# Side-chain replacements in a minibinder against a DUF5666 protein

The target is a DUF5666 domain-containing protein from unclassified candidate division NC10.

Target sequence: MQTSRQVMGMVTSVDLEAGHVRVKEDDASFCTLCCGGETHIFGEEEPLVLGGLQPGDYVRSECVTAEDGRLVASKIVLLRPAWRILESPEM

Starting binder sequence: SPEARRRKLLRLFERVKEAAARVAAGDARAFDAVIAEFGDDPELGRFLRKLKELVENAFAGPTSAAQRRAYGRHLTSLGRRFVRLHIARLSQ

All structures and shifts in binding described here come from computation, not experiment.

## H74Y

The starting design is the first template. Its His74, on helix 4, rests against target Gln54 and Pro55 and hydrogen-bonds to the Pro55 backbone. Does H74Y compromise binding?

Yes, predicted binding is severely compromised, and the template stays. The mutant cannot be placed reliably on the target, perhaps because tyrosine is too large for this site.

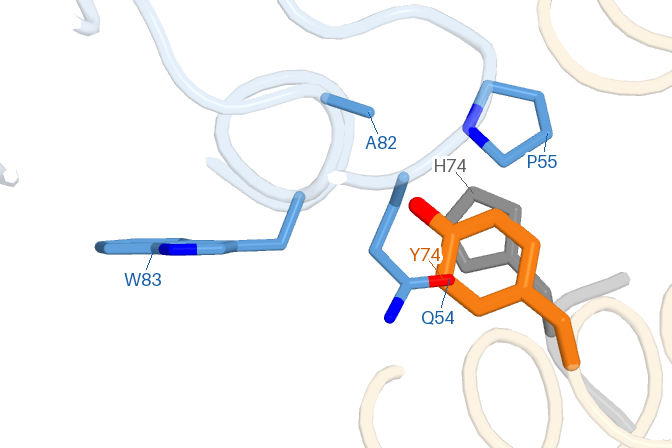
H74Y near target Gln54 and Pro55, with the old side chain gray, the new one orange and target residues blue. Throughout, dashed lines are the polar contacts of just the one model drawn; some don't hold up in repeat predictions, and the text doesn't count them.

## Y71L

Binder Tyr71, on helix 4, lies against target Pro55. Does Y71L affect binding?

It seems to: predicted binding improves greatly, and this mutant becomes the template. Leu71 still touches Pro55, so a smaller nonpolar side chain may simply fit the proline ring better.

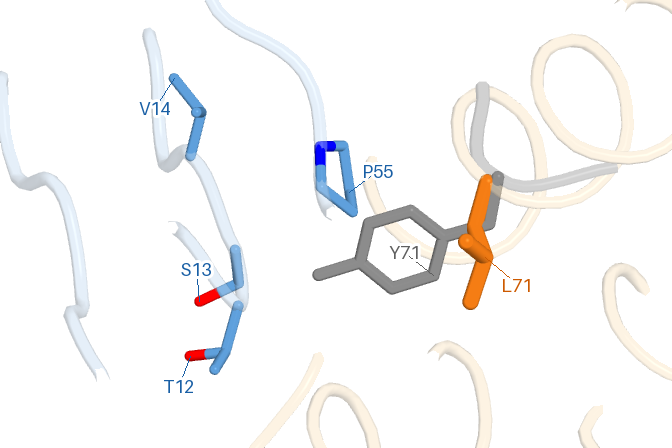
Y71L beside target Thr12, Ser13, Val14 and Pro55.

## G61F, H74N and S91Q

Binder Gly61, in a loop, grazes target Arg22, His74 meets target Gln54 and Pro55, and Ser91 on helix 4 has no lasting contact. Do G61F, H74N and S91Q make the binder stick better?

No, they make modelled binding worse and are dropped. Phe61 reaches target Arg22 and Phe30, and Asn74 hydrogen-bonds to Gln54 and the Pro55 backbone, but binder Arg81 leaves target Leu86. No single replacement can be blamed.

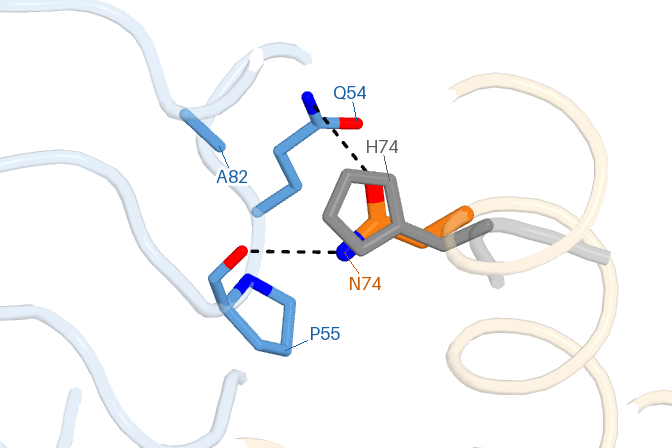
H74N with target Gln54, Pro55 and Ala82.

## N57D

On helix 3, binder Asn57 touches target Thr12 and hydrogen-bonds to target Lys24. Does N57D compromise binding?

No, predicted binding is about the same, and the template keeps asparagine. Asp57 forms a salt bridge with Lys24 and adds contacts with target Phe30 and Arg22. Binder Lys50 stops packing against target Ile85, possibly offsetting these gains.

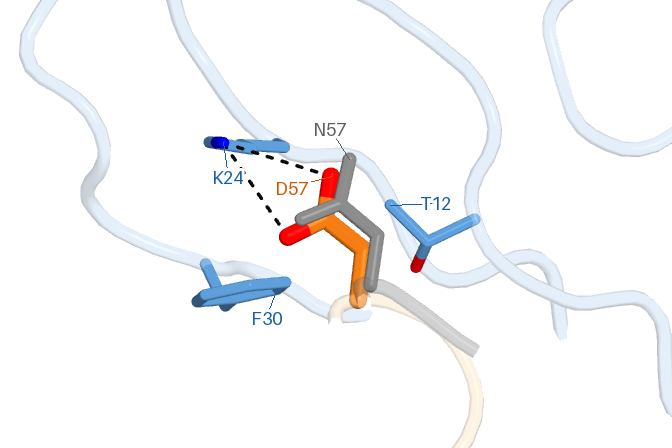
N57D among target Thr12, Lys24 and Phe30.

## E53Q, L78K and L85M

Binder Glu53 on helix 3 brushes target Lys24. On helix 4, Leu78 rests on target Trp83 and Leu85 grazes target Leu86. Do E53Q, L78K and L85M affect binding?

They seem to: computed binding weakens sharply, and the mutant, which has no dependable docking position, is discarded. A charged Lys78 beside a hydrophobic patch is a plausible cause, though it is not tested alone.

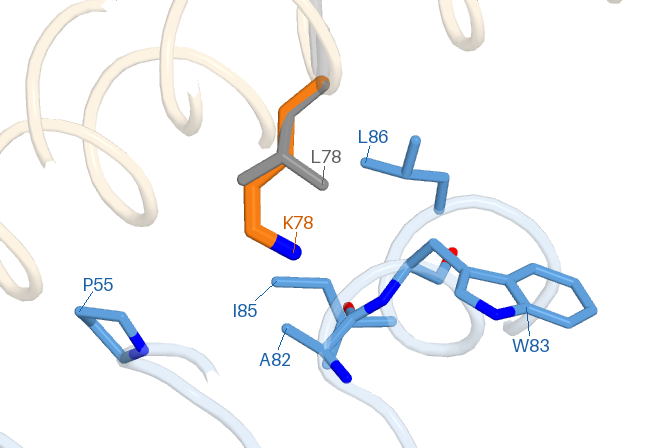
L78K laid onto the template's pose, near target Ala82, Trp83 and Leu86.

## A60W, L71N and L78V

Binder Ala60 on helix 3 touches target Phe30, while Leu71 and Leu78 meet target Pro55 and Trp83, respectively. Do A60W, L71N and L78V tighten the binder's hold?

No, they make predicted binding far worse, and the template stands. No reliable complex emerges. Crowding at 60, polarity at 71 and shorter reach at 78 could each contribute.

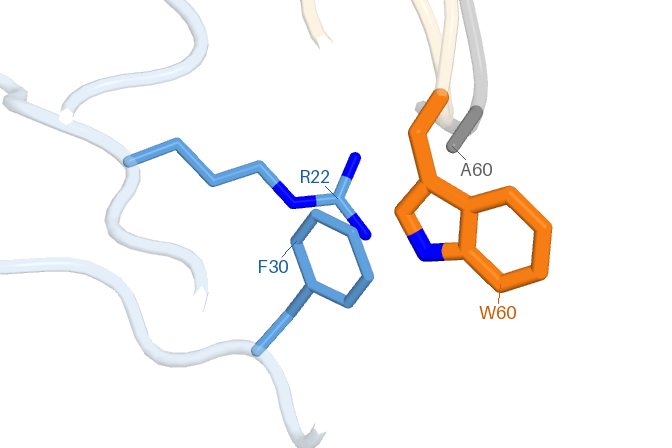
A60W beside target Arg22 and Phe30.

## H74L

Binder His74 touches target Gln54 and Pro55, bonding to the latter's backbone. Does H74L compromise binding?

Yes, binding is predicted to suffer, so histidine stays. Leu74 keeps only the packing against Pro55, and its shape may suit this partly polar spot poorly.

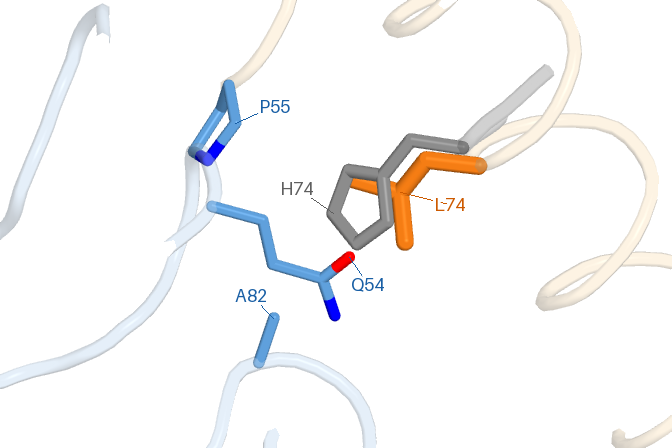
H74L near target Gln54, Pro55 and Ala82.

## H74V

H74V puts a short, branched side chain in place of the same histidine, against target Gln54 and Pro55. Does it affect binding?

It doesn't appear to in the prediction, and the template is unchanged. Val74 touches only Gln54, while binder Asn57 gains packing against target Lys24. Histidine's hydrogen bond therefore looks dispensable, and its loss alone is unlikely to explain the leucine result.

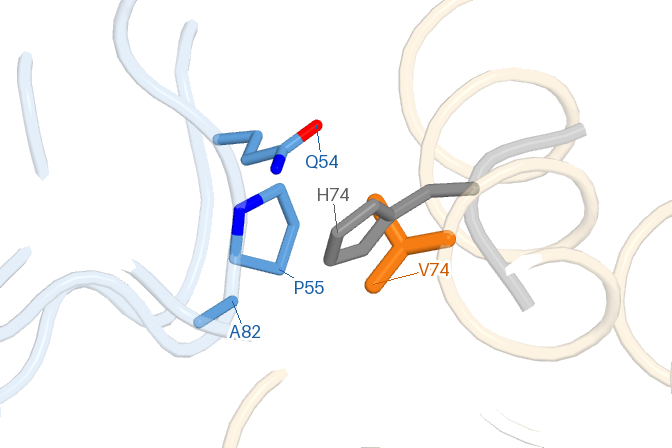
H74V near target Gln54, Pro55 and Ala82.

## K50T

Binder Lys50, on helix 3, leans on target Ile85 and hydrogen-bonds to its backbone. Does K50T make the binder stick better?

No, computed binding stays roughly where it was, and lysine is retained. Thr50 hardly reaches Ile85, but a new contact between binder Leu78 and target Leu86 may compensate.

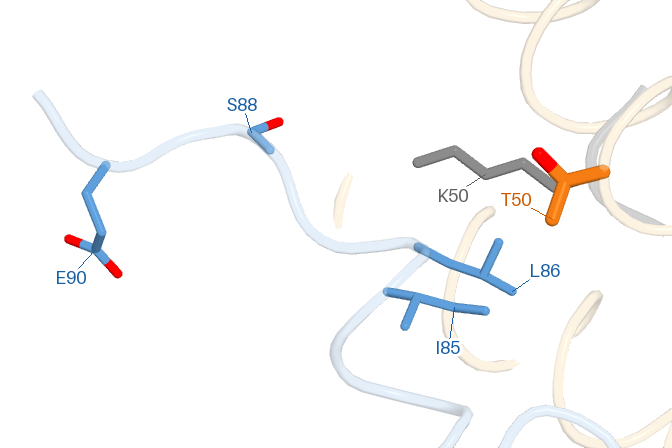
K50T with target Ile85, Leu86, Ser88 and Glu90.

## H86Q

Binder His86, late in helix 4, makes no consistent contact with the target. Does H86Q compromise binding?

No, predicted binding is essentially unchanged, and the template stays. Gln86 only skims target Met91, probably too lightly to matter.

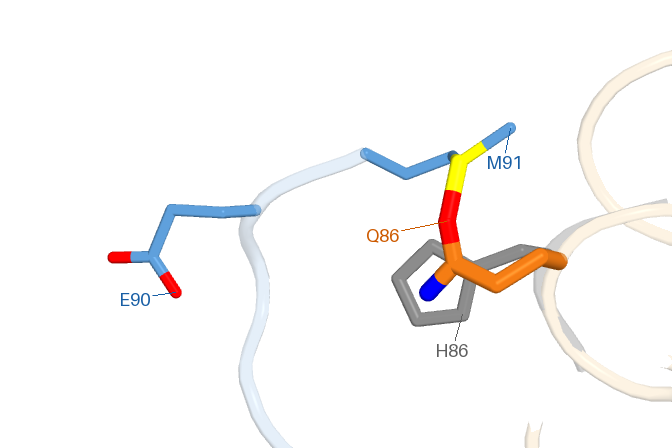
H86Q near target Glu90 and Met91.

## R46K, N57G and A58L

On the template's helix 3, Arg46 has no stable partner, Asn57 engages target Thr12 and Lys24, and Ala58 grazes Thr12. Do R46K, N57G and A58L affect binding?

They seem to: modelled binding weakens greatly, and none is kept. Gly57 and Leu58 make only faint contacts. The hydrogen bonds to target Lys24 and Ile85 vanish, although binder Glu53 and Leu54 reach target Met10. Glycine, which removes a side chain and tends to loosen helices, is a suspect but is not isolated.

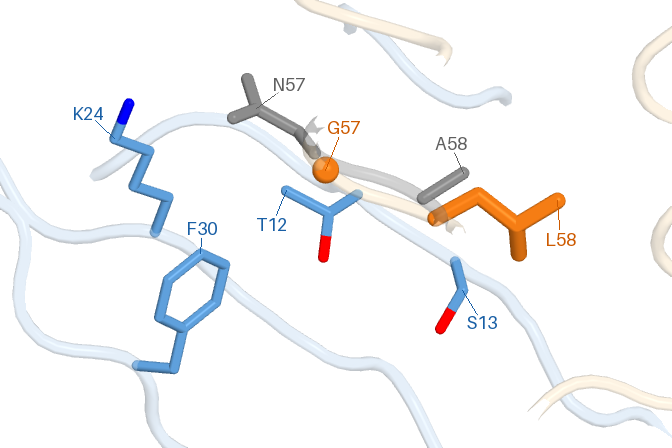
N57G and A58L with target Thr12, Ser13, Lys24 and Phe30.

## L78Y

Binder Leu78 sits against target Trp83. Does L78Y give a firmer hold?

No, it makes predicted binding worse, so leucine remains. Tyr78 trades Trp83 for target Ala82 and Leu86 and hydrogen-bonds to target Gln54 and the Pro55 backbone. Binder His74 loses its own bond to Pro55, and packing around Leu86 rearranges, suggesting that the larger ring displaces its neighbours.

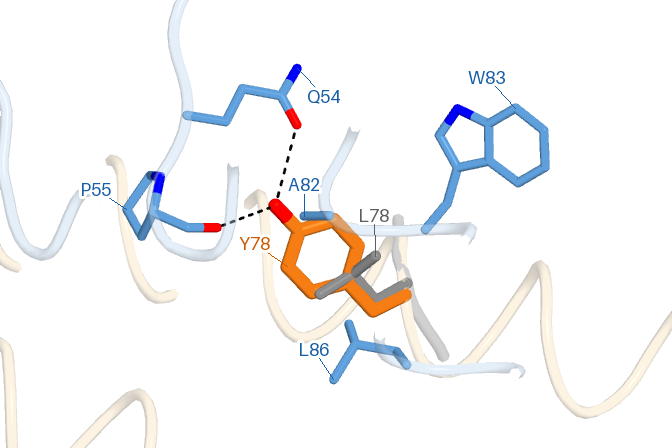
L78Y among target Gln54, Pro55, Ala82, Trp83 and Leu86.

## N57D, A58F and R84L

Binder Asn57 meets target Thr12 and Lys24, Ala58 just reaches Thr12, and Arg84 on helix 4 has no lasting contact. Do N57D, A58F and R84L compromise binding?

They don't; they strengthen predicted binding, and this mutant becomes the template. Asp57 forms a salt bridge with Lys24, Phe58 settles on target Ser13, and Leu84 stays unengaged. Target Leu86 now meets binder Lys50 and Leu51 in place of Arg81 and Phe82. Since N57D alone is neutral, the gain probably needs at least one of the other replacements.

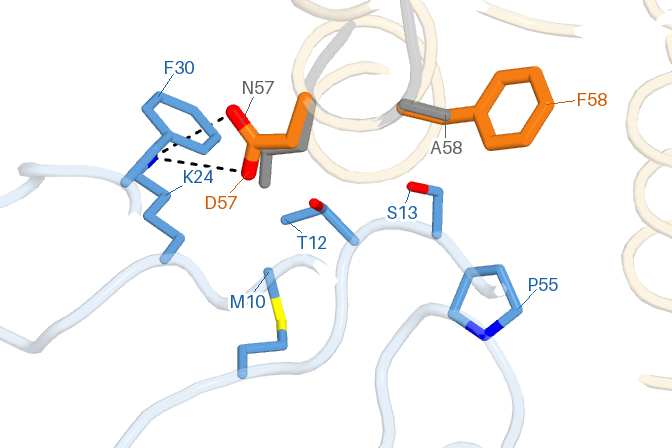
N57D and A58F with target Thr12, Ser13, Lys24 and Phe30.

## D57N, Q67H and F82L

Binder Asp57 pairs with target Lys24. On helix 4, Gln67 hydrogen-bonds to the backbone of target Val14, and Phe82 now lacks a regular partner. Do D57N, Q67H and F82L affect binding?

They seem to: computed binding weakens, and the template is retained. Asn57 has a hydrogen bond in place of the salt bridge, His67 leaves Val14 for target Asp15, and Leu82 touches target Leu86, which loses binder Lys50 and Leu51. The lost polar links may matter, but the effects cannot be separated.

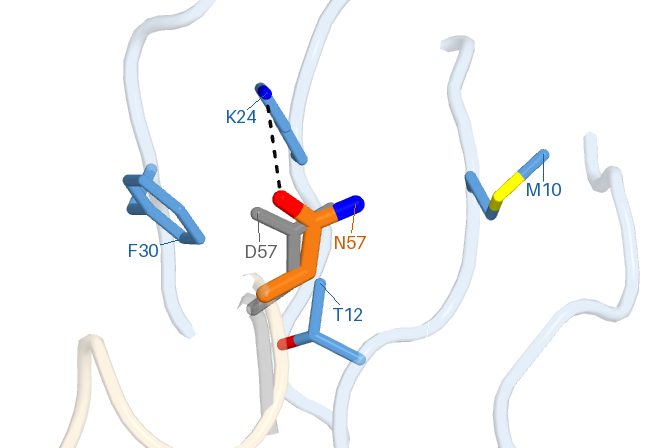
D57N near target Met10, Thr12, Lys24 and Phe30.

## R15K, G39A and H74R

Binder Arg15 on helix 1 and Gly39 in a loop have no persistent target contacts, whereas His74 holds target Gln54 and Pro55. Do R15K, G39A and H74R make the binder stick better?

No, they make predicted binding much worse and are dropped. Arg74 hydrogen-bonds to Gln54 but loses Pro55, while binder Leu51 and Asp57 part from target Leu86 and Phe30, respectively. The long, charged arginine is the likeliest cause, though the other replacements could act through the fold.

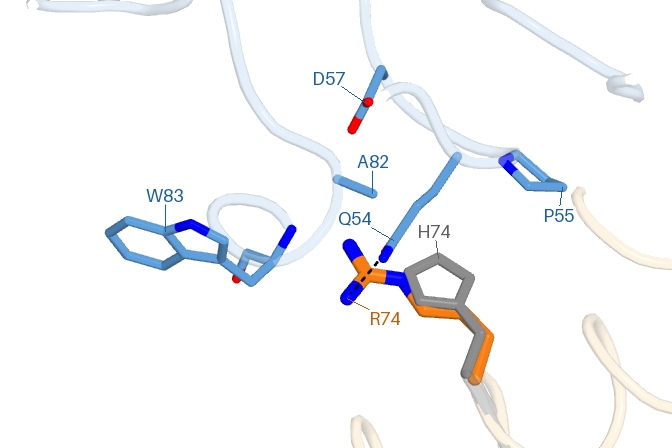
H74R with target Gln54, Pro55, Ala82 and Trp83.

## L51Q, D57T and L78H

Binder Leu51 on helix 3 touches target Leu86, Asp57 engages target Thr12, Lys24 and Phe30, and Leu78 covers target Ala82, Trp83 and Leu86. Do L51Q, D57T and L78H compromise binding?

Yes, modelled binding is badly compromised, and the template stays. The mutant has no trustworthy bound arrangement. Making both leucines polar while removing the charge at 57 plausibly undermines separate parts of the interface at once.

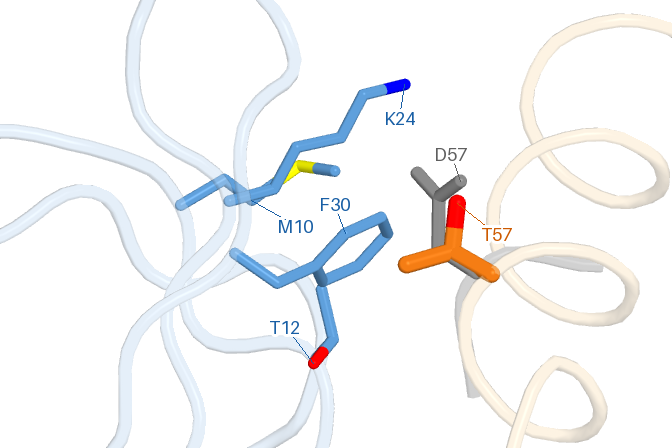
D57T laid onto the template's pose, near target Thr12, Lys24 and Phe30.

## F47Y

Binder Phe47, on helix 3, rests on target Leu86. Does F47Y affect binding?

It seems to: predicted binding improves, and the replacement is kept. Tyr47 still covers Leu86, binder Lys50 gains a hydrogen bond to the backbone of target Glu90, and binder Arg81 reaches target Glu87. The hydroxyl has no evident target partner, so its benefit may be indirect.

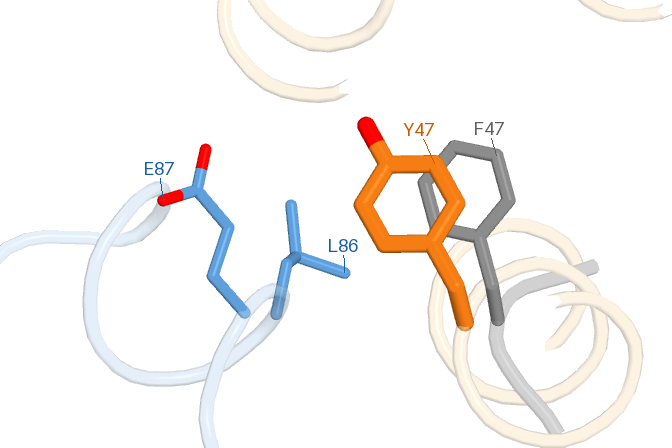
F47Y beside target Leu86 and Glu87.

## What the target wants

The best design carries F47Y, N57D, A58F, Y71L and R84L, and is predicted to bind far better than the starting one.

Its sequence: SPEARRRKLLRLFERVKEAAARVAAGDARAFDAVIAEFGDDPELGRYLRKLKELVEDFFAGPTSAAQRRALGRHLTSLGRRFVLLHIARLSQ

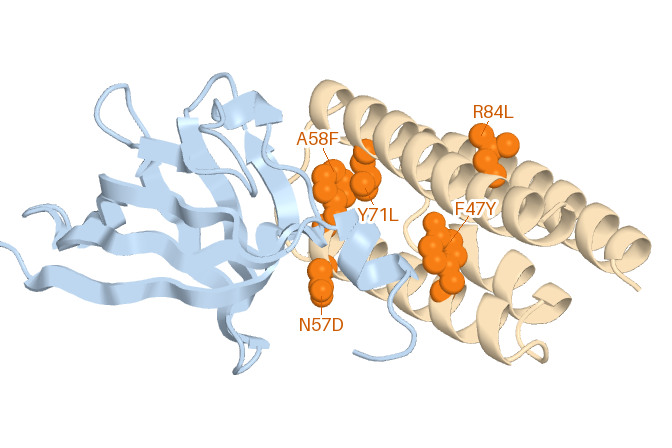
The whole final complex, with the target pale blue, the binder pale orange and side chains that differ from the start as orange spheres.

The predictions favor hydrophobic packing from binder helices 3 and 4. Leu71 suits target Pro55 much better than tyrosine does, Leu78 covers target Ala82, Trp83 and Leu86, and Tyr47 and Leu51 also meet Leu86.

Around this core, the favored design pairs Asp57 and Glu53 with target Lys24, and Arg81 with target Glu87, while Lys50, Gln67 and His74 hydrogen-bond to the target's backbone. Phe58 lies on target Ser13, though its predicted benefit is seen only together with Asp57 and Leu84.

At binder position 74, the predictions accept histidine or valine and disfavor leucine, tyrosine and probably arginine. They also argue against tyrosine at 78 and, on evidence from combined replacements only, against glycine at 57 and polar or charged side chains at 51, 71 and 78.